Mutating an antibody Fv against a RusA family endodeoxyribonuclease

The target, a RusA family crossover junction endodeoxyribonuclease from Eubacteriales: MEAKFTIPGRAIPKARPRVTRAGYAYTPRTTQQFEQLVRIAYKNQCGNFEFPKGAPLLMNIEFCFEPPKSWPKQKREKAIQRKKYPTARPDLDNLWKAVADALNGIAYNDDSQIVAVTCRKVYGEKYRSNVQIATLNY

The starting Fv, heavy and light variable domains: VH: QVQLQQSGAELARPGASVKLSCKASGYTFTIYGMSWVKQRTGQGLEWIGENFLYTSDTYHNEKFRGKATLTADKSSSTAYVQLSSLTSEDSAVYFCARGGVVGAMDYWGQGTLVTVSA VL: DVLMTQTPLSLPVSLGDQASISCRSSQSDKNGDFLSYLEWYLQKPGQSPKLLIYKVSNRASGVPDRFSGSGSGTDFTLKISRVEAEDLGVYYCFQSGGETDTFGGGTKLEIK

Here is the predicted structure of the unmutated complex.
């Protein structure tokens, strides 16, 4: 079983909750906005498909970033051709966590079902994230 | 077909509270956000806040913190705004709007008129 | 607080003219971290607002191609290439994707 979809726009890493002066925790709004985008993208491209509860899953994600606009044209072209890679923040682990958490109760019952993750940051012409989720068939 | 059907006009006294409803149909209610927007007669639009329905987390324009409380009933696909401690400044039309991609409000309710008078 | 300043406040035009409405934000999205940060809405008399443009330049479904959005940083523009009677009303810019969302003050498009 397999689901593939593309999240448009810049990936936002999972942020830790903040604490108000009143002492209660809240999640930064940008985290909510990105996770909502993930859910909408999944629903639009994969419909109501949900992996079986308890099924072991593989997740593969490619996070595409636009090269900095301040770079010379030749440097930006090399980056798009995969001759340069993003080595600055955000960190991959926070990026994939945002995607995995967003899909709880949508693509699968719980992200604990994900037993293997492959992800990478790359440069490309547009910000986007390419996601594949599949059952572990062995 | 996406539709947002709002509750009818409200007439209230100063100091009272009112709870406005917005019933959604034609889409998966819980994966979209719901925003609320205020418009006083002859004036512009003011963003009140947004309820991220999947997580039930809410965010407000600071001006409306303590004034407006955003809630929802997922089983009836209905979002609410409760306005407390009403004054004449709260007399306005209140719109609900579905938050799509990053808060883009792509579908709007018809609005609910609230009138606060002594 | 983000402030959104629209100019002009009122824009009288003749049918068939080009119209241009400006929106300026008091703060910029310096990192490009937001998923959508500028939208345009039209409110016709007696109606609810309607989404015209999202993410600066993308037309919403059903919006004629005579509407176009542009801009970056703090300065944004909505253009209508040939104004029709159905385009009359109040146009609002809206900045989203930050801590709070903010409407501009509105621009009334009206016939001379």
């Amino acid at each position: 079983m397999e689901a593939k979809f593309t999240i448009p726009g810049r990936a936002i890493p999972k942020a830790r909750p903040r604490v108000t002066r009143a002492g209660y925790a809240y999640t930064p709004r940008t985290t909510q906005q990105f996770e909502q985008l993930v859910r909408i993208a999944y629903k639009n491209q994969c419909g109501n498909f949900e992996f079986p509860k308890g099924a072991p899953l593989l997740m593969n994600i490619e996070f595409c970033f636009e090269p900095p606009k301040s770079w010379p044209k030749q440097k930006r072209e090399k980056a798009i051709q995969r001759k340069k890679y993003p080595t600055a923040r955000p960190d991959l682990d926070n990026l994939w966590k945002a995607v995995a958490d967003a899909l709880n109760g949508i693509a699968y019952n719980d992200d604990s079902q994900i037993v293997a993750v492959t992800c990478r940051k790359v440069y490309g012409e547009k910000y986007r994230s390419n996601v594949q989720i599949a059952t572990l068939n062995y | 077909q996406v539709q947002l059907q709002q509750s009818g006009a409200e007439l209230a006294r100063p100091g009272a509270s009112v709870k406005l409803s917005c019933k959604a149909s034609g889409y998966t209610f819980t994966i979209y956000g719901m925003s609320w927007v205020k418009q006083r007669t002859g004036q512009g639009l003011e963003w009140i806040g947004e309820n991220f329905l999947y997580t039930s987390d809410t965010y407000h324009n600071e001006k409306f913190r303590g004034k407006a409380t955003l809630t929802a009933d997922k089983s009836s696909s209905t979002a609410y705004v409760q306005l407390s401690s009403l004054t004449s400044e709260d007399s306005a039309v209140y719109f609900c709007a579905r938050g799509g991609v990053v808060g883009a409000m792509d579908y709007w309710g018809q609005g609910t008129l609230v009138t606060v008078s002594a | 607080d983000v402030l959104m300043t629209q100019t002009p406040l009122s824009l009288p035009v003749s049918l068939g003219d080009q119209a241009s409405i400006s929106c300026r934000s008091s703060q910029s999205d310096k990192n490009g971290d937001f998923l959508s940060y500028l939208e345009w809405y039209l409110q016709k008399p007696g109606q609810s607002p309607k989404l015209l443009i999202y993410k600066v330049s993308n037309r919403a479904s059903g919006v004629p191609d005579r509407f176009s959005g542009s801009g970056s940083g703090t300065d944004f523009t909505l253009k209508i290439s040939r104004v029709e009677a159905e385009d009359l009303g109040v146009y609002y810019c809206f900045q989203s994707g930050g801590e709070t969302d903010t409407f501009g003050g509105g621009t009334k498009l009206e016939i001379k």

The site centred on a helical stretch of the target that presented R29, Q32, Q33, Q36, L37, R39, I40 and K43, with Y26, T27 and P28 leading into it and loop residues R10, N104 and I106 nearby. The heavy chain made most of the starting contacts, while both chains met around target R29.

All structures and changes in binding described here came from computation, not experiment. Each round mutated the best design so far, the incumbent, and was judged against it. Antibody residues are labelled heavy or light and numbered sequentially along each chain; residues without a chain label belong to the target.

Round 1. Light S96L lowered predicted affinity sharply. This CDR-L3 serine had no consistent contact with the target, and the mutant could not be placed reliably, so the contacts offered no explanation. Leucine is larger and cannot hydrogen bond through its side chain, and it may have disturbed the loop's shape. The incumbent stayed.

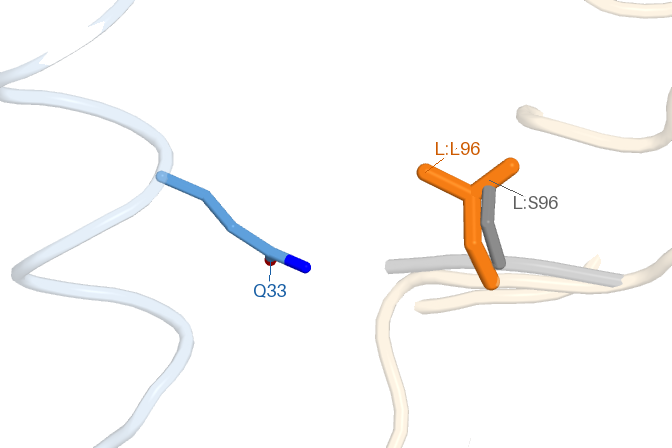
Light S96L overlaid on the earlier design's pose near target Q33, with the old side chain gray, the new one orange and the target's residues blue. In every panel, a dashed line is a polar contact in that particular model; only those that persist from model to model count as bonds in the text.

Round 2. With light N31D, predicted affinity was essentially unchanged. The CDR-L1 asparagine had hydrogen bonded to R10 through its own backbone. Aspartate might have been expected to pair with that arginine, but it made no lasting target contact, and heavy Y59 also lost its packing against T27. Neither lost contact seemed to matter much, and the mutation was not kept.

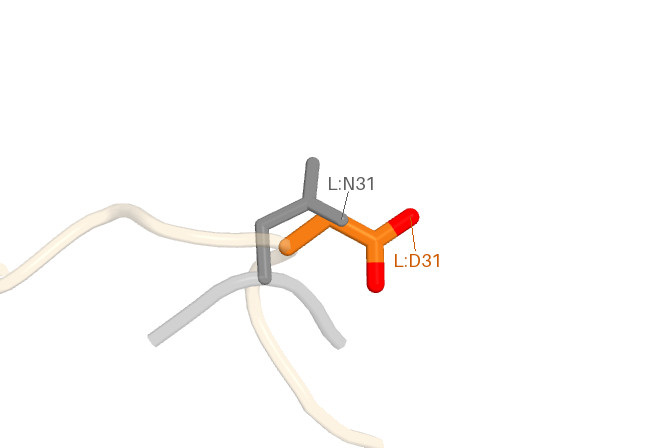
Light N31D, with no target residue close enough to be drawn.

Round 3. Heavy F52S/Y59K brought a steep fall in predicted affinity. In CDR-H2, heavy F52 had lain against R29, Q32, Q33 and Q36, while heavy Y59 had covered Y26 through R29 and Q32 and hydrogen bonded to the backbone of T27. The mutant had no dependable binding pose. Removing both rings probably stripped away much of the fitted surface, though the blame could not be divided between them. The pair was discarded.

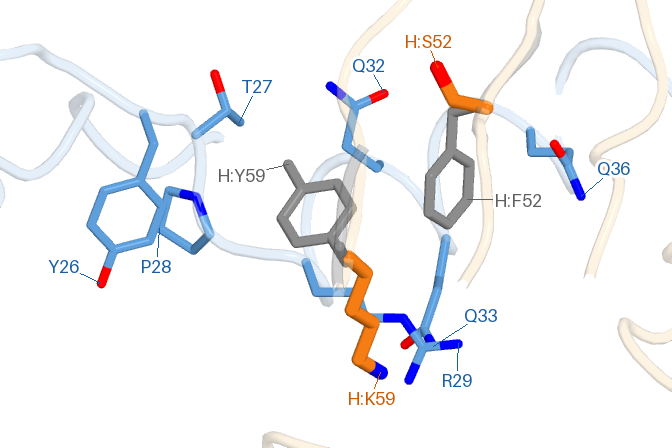
Heavy F52S/Y59K overlaid on the earlier design's pose, with target Y26, T27, P28, R29, Q32, Q33 and Q36.

Round 4. Heavy Y59R was tried alone, and predicted affinity again fell a long way. The modelled complex was too uncertain to show new contacts. A flexible arginine was presumably a poor substitute for the tyrosine's broad ring and its bond to T27, and it would have brought positive charge close to R29. The tyrosine remained.

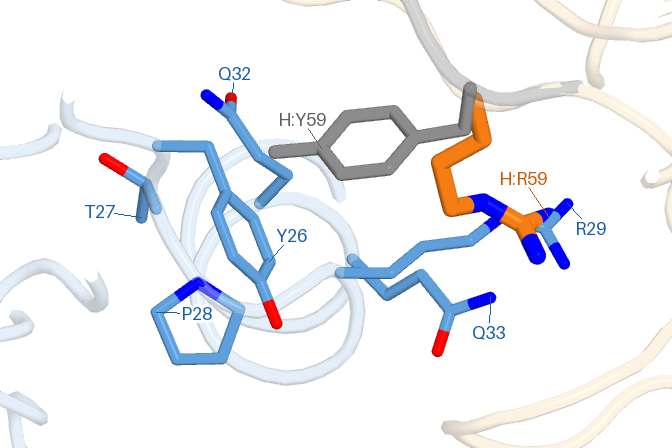
Heavy Y59R overlaid on the earlier design's pose, with target Y26, T27, P28, R29, Q32 and Q33.

Round 5. Light D101Y caused a large drop in predicted affinity. This CDR-L3 aspartate had formed a salt bridge with R29, as had heavy E50 from the other chain. No convincing pose emerged with tyrosine, which suggested that the arginine needed a compact, acidic partner here rather than a bulky neutral ring. The mutation was rejected.

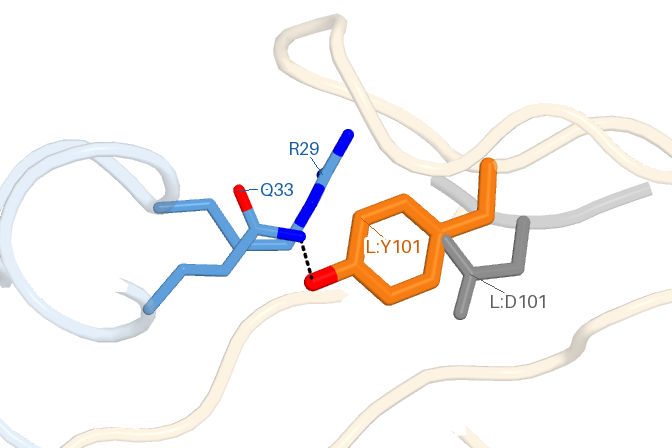
Light D101Y with target R29 and Q33.

Round 6. After heavy Y32V/V101S, predicted affinity was far lower. Heavy Y32 in CDR-H1 had rested on I40, and heavy V101 in CDR-H3 on L37, two hydrophobic residues on the same face of the helix. The mutant's placement was uncertain. A shorter side chain at one position and a polar one at the other may have left this patch poorly covered, but neither mutation was tested alone. Both were dropped.

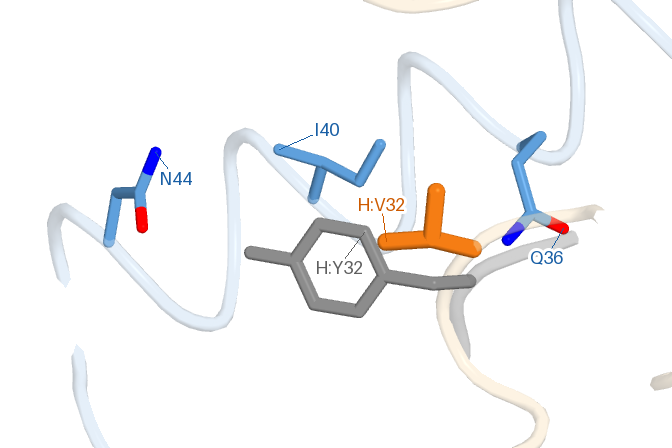
Heavy Y32V with target Q36, I40 and N44.

Round 7. Combining heavy T55L with light G97N sent predicted affinity steeply down. Heavy T55 in CDR-H2 had packed against Q32 and hydrogen bonded to it, whereas light G97 in CDR-L3 had only grazed T30 and Q33. There was no trustworthy pose to inspect. Leucine could not have kept the hydrogen bond, and asparagine may have crowded a spot suited to glycine; either could have contributed. The incumbent held.

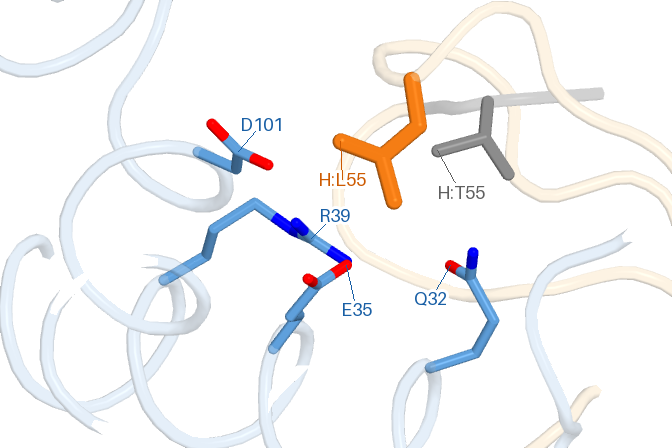
Heavy T55L with target Q32, E35, R39 and D101.

Round 8. Heavy T55K/D57H raised predicted affinity. Both original CDR-H2 residues had packed on Q32 and hydrogen bonded to it. Heavy H57 preserved those contacts, while the longer heavy K55 gave them up and formed salt bridges with target E35 and target D101, at the price of approaching the positively charged K14. The new bridges could have helped, as could removing an aspartate from near those acids, so neither mutation earned sole credit. The double mutant became the incumbent.

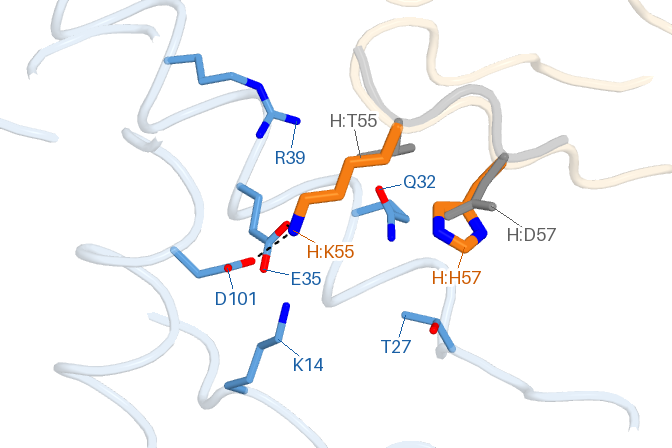
Heavy T55K/D57H with target K14, T27, Q32, E35, R39 and D101.

Round 9. Predicted affinity rose with heavy G33S. The CDR-H1 glycine had hydrogen bonded to Q36 through its backbone. Serine kept that bond and added one from its side chain to the same glutamine. Its hydroxyl was apparently small enough to fit without displacing the existing contact, and the mutation was carried forward.

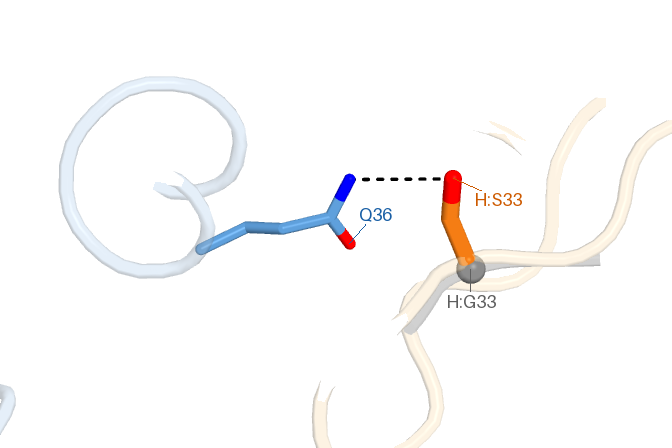
Heavy G33S with target Q36.

Round 10. Heavy V102F produced a rise in predicted affinity. The CDR-H3 valine had made no persistent contact, but phenylalanine reached P8, G9 and L37. Its neighbour, heavy V101, lost its packing on L37 and I40. The broad nonpolar ring, spanning a target loop and the helix, seemed to more than repay that loss. This design took over as the incumbent.

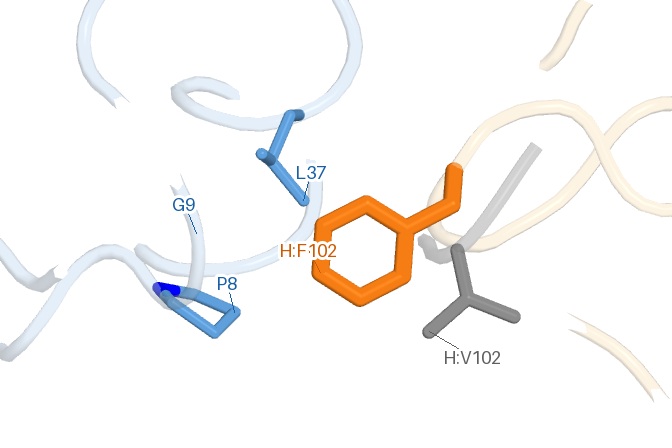
Heavy V102F with target P8, G9 and L37.

Round 11. Heavy Y59H/F102H lowered predicted affinity. Heavy H59 packed only on R29, giving up the tyrosine's contacts with Y26, P28 and Q32 and its bond to the T27 backbone. Heavy H102 merely brushed P8. Heavy H57 regained a hydrogen bond to Q32 that was absent in the incumbent, but the smaller, more polar rings covered less of the target at both positions, which probably explained their joint cost. Neither was kept.

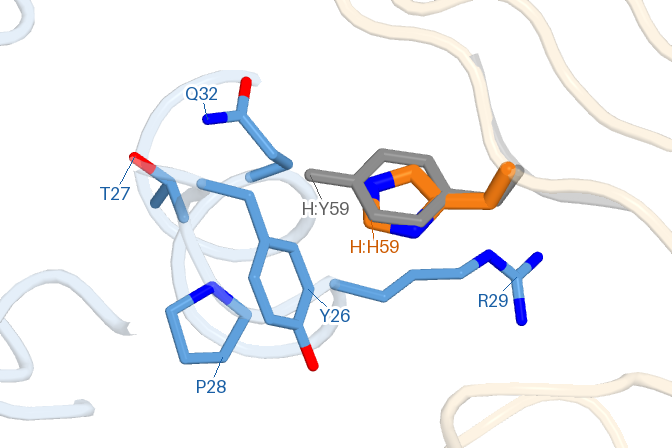
Heavy Y59H with target Y26, T27, P28, R29 and Q32.

Round 12. Heavy K55N left predicted affinity about level. The salt bridges to target E35 and target D101 disappeared, but so did the lysine's unfavourable proximity to K14 and R39. Asparagine hydrogen bonded to Q32, as heavy H57 and heavy Y59 now did too, and light F34 gained packing on R10. Neutral hydrogen bonding thus appeared to serve about as well as a charge that was both attracted and repelled. The incumbent kept its lysine.

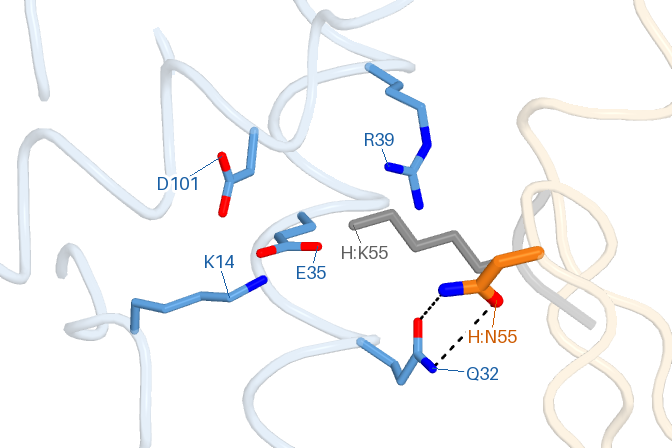
Heavy K55N with target K14, Q32, E35, R39 and D101.

Round 13. Under heavy K55L, predicted affinity fell. Leucine also escaped the repulsion and lost the salt bridges, but it found no stable contact in exchange. Heavy H57 recovered its bond to Q32, while light E99 lost one to Y26. Set beside asparagine, this suggested that the position needed a side chain able to engage its polar surroundings. The mutation was set aside.

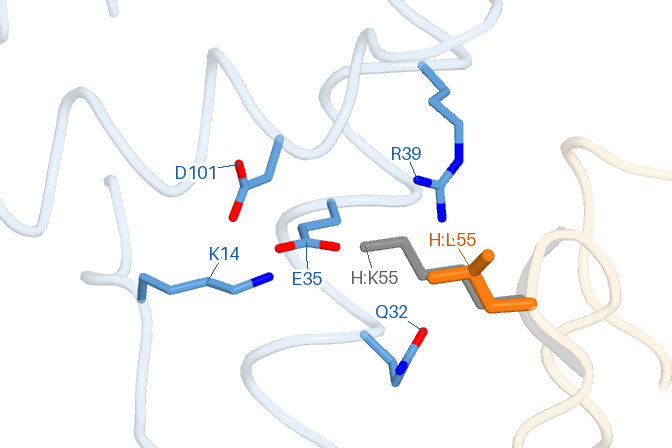
Heavy K55L with target K14, Q32, E35, R39 and D101.

Round 14. Heavy S33Y cut predicted affinity drastically. Serine had held Q36 through both backbone and side chain, and the tyrosine mutant could not be positioned with confidence. Since glycine and serine had both fitted, the likeliest cause was too little room for a large ring against the helix. Serine was retained.

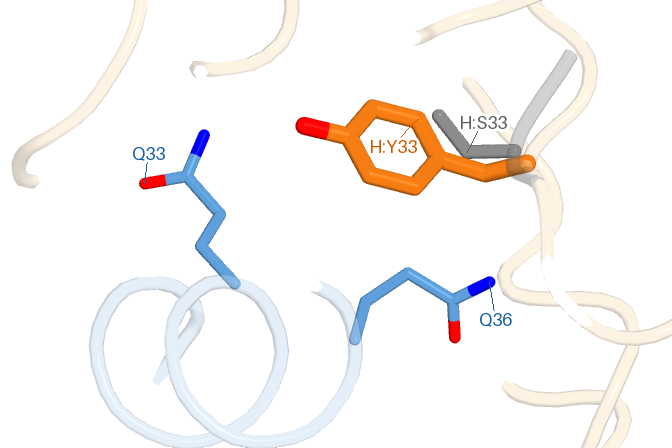
Heavy S33Y with target Q33 and Q36.

Round 15. Heavy Y54S led to a fall in predicted affinity. The CDR-H2 tyrosine had packed against R39 and I106 and hydrogen bonded to the backbone of N104. Serine only just reached R39, and a restored bond between heavy H57 and Q32 did not compensate. A hydroxyl evidently did little here without the ring to carry it to the target loop. The incumbent stood.

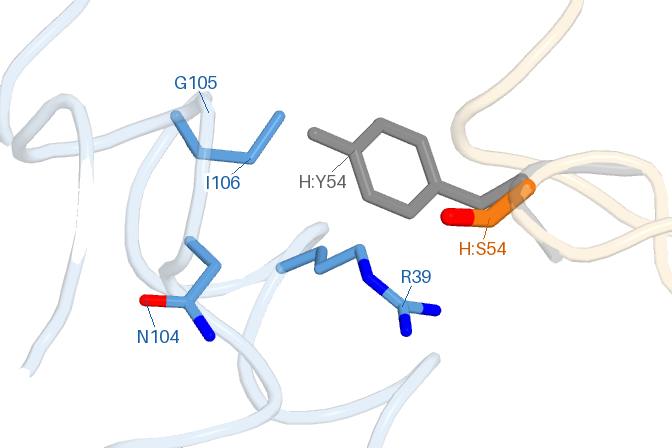
Heavy Y54S with target R39, N104, G105 and I106.

The best design was the one from round 10, carrying heavy G33S/T55K/D57H/V102F and an unchanged light chain. Its modelled interface was confident, and its predicted affinity was far above that of the starting Fv.

Its sequence: VH: QVQLQQSGAELARPGASVKLSCKASGYTFTIYSMSWVKQRTGQGLEWIGENFLYKSHTYHNEKFRGKATLTADKSSSTAYVQLSSLTSEDSAVYFCARGGVFGAMDYWGQGTLVTVSA VL: DVLMTQTPLSLPVSLGDQASISCRSSQSDKNGDFLSYLEWYLQKPGQSPKLLIYKVSNRASGVPDRFSGSGSGTDFTLKISRVEAEDLGVYYCFQSGGETDTFGGGTKLEIK

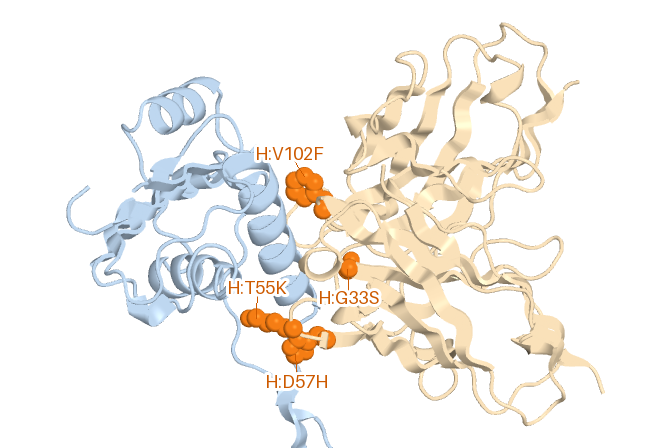
The whole final complex, with the target pale blue, the antibody pale orange and the side chains that differ from the start shown as orange spheres.

For this target, the predictions favoured surrounding R29 with acidic partners, light D101 and heavy E50, and covering the site with large aromatic rings. Tyrosine suited heavy 54 and heavy 59, where it combined packing with a hydrogen bond to the target backbone, and phenylalanine suited heavy 102, against P8, G9 and L37. Heavy F52 and heavy Y32 also lay on the helix, although they were only mutated in pairs with other residues. The glutamines were best met by polar groups: a small serine at heavy 33 for Q36, and, near Q32, histidine at heavy 57 alongside either lysine or asparagine at heavy 55. The predictions argued against shrinking the aromatic side chains, putting a positive charge at heavy 59, replacing light D101 with a neutral ring, placing leucine at heavy 55, or adding bulk at heavy 33 or light 96.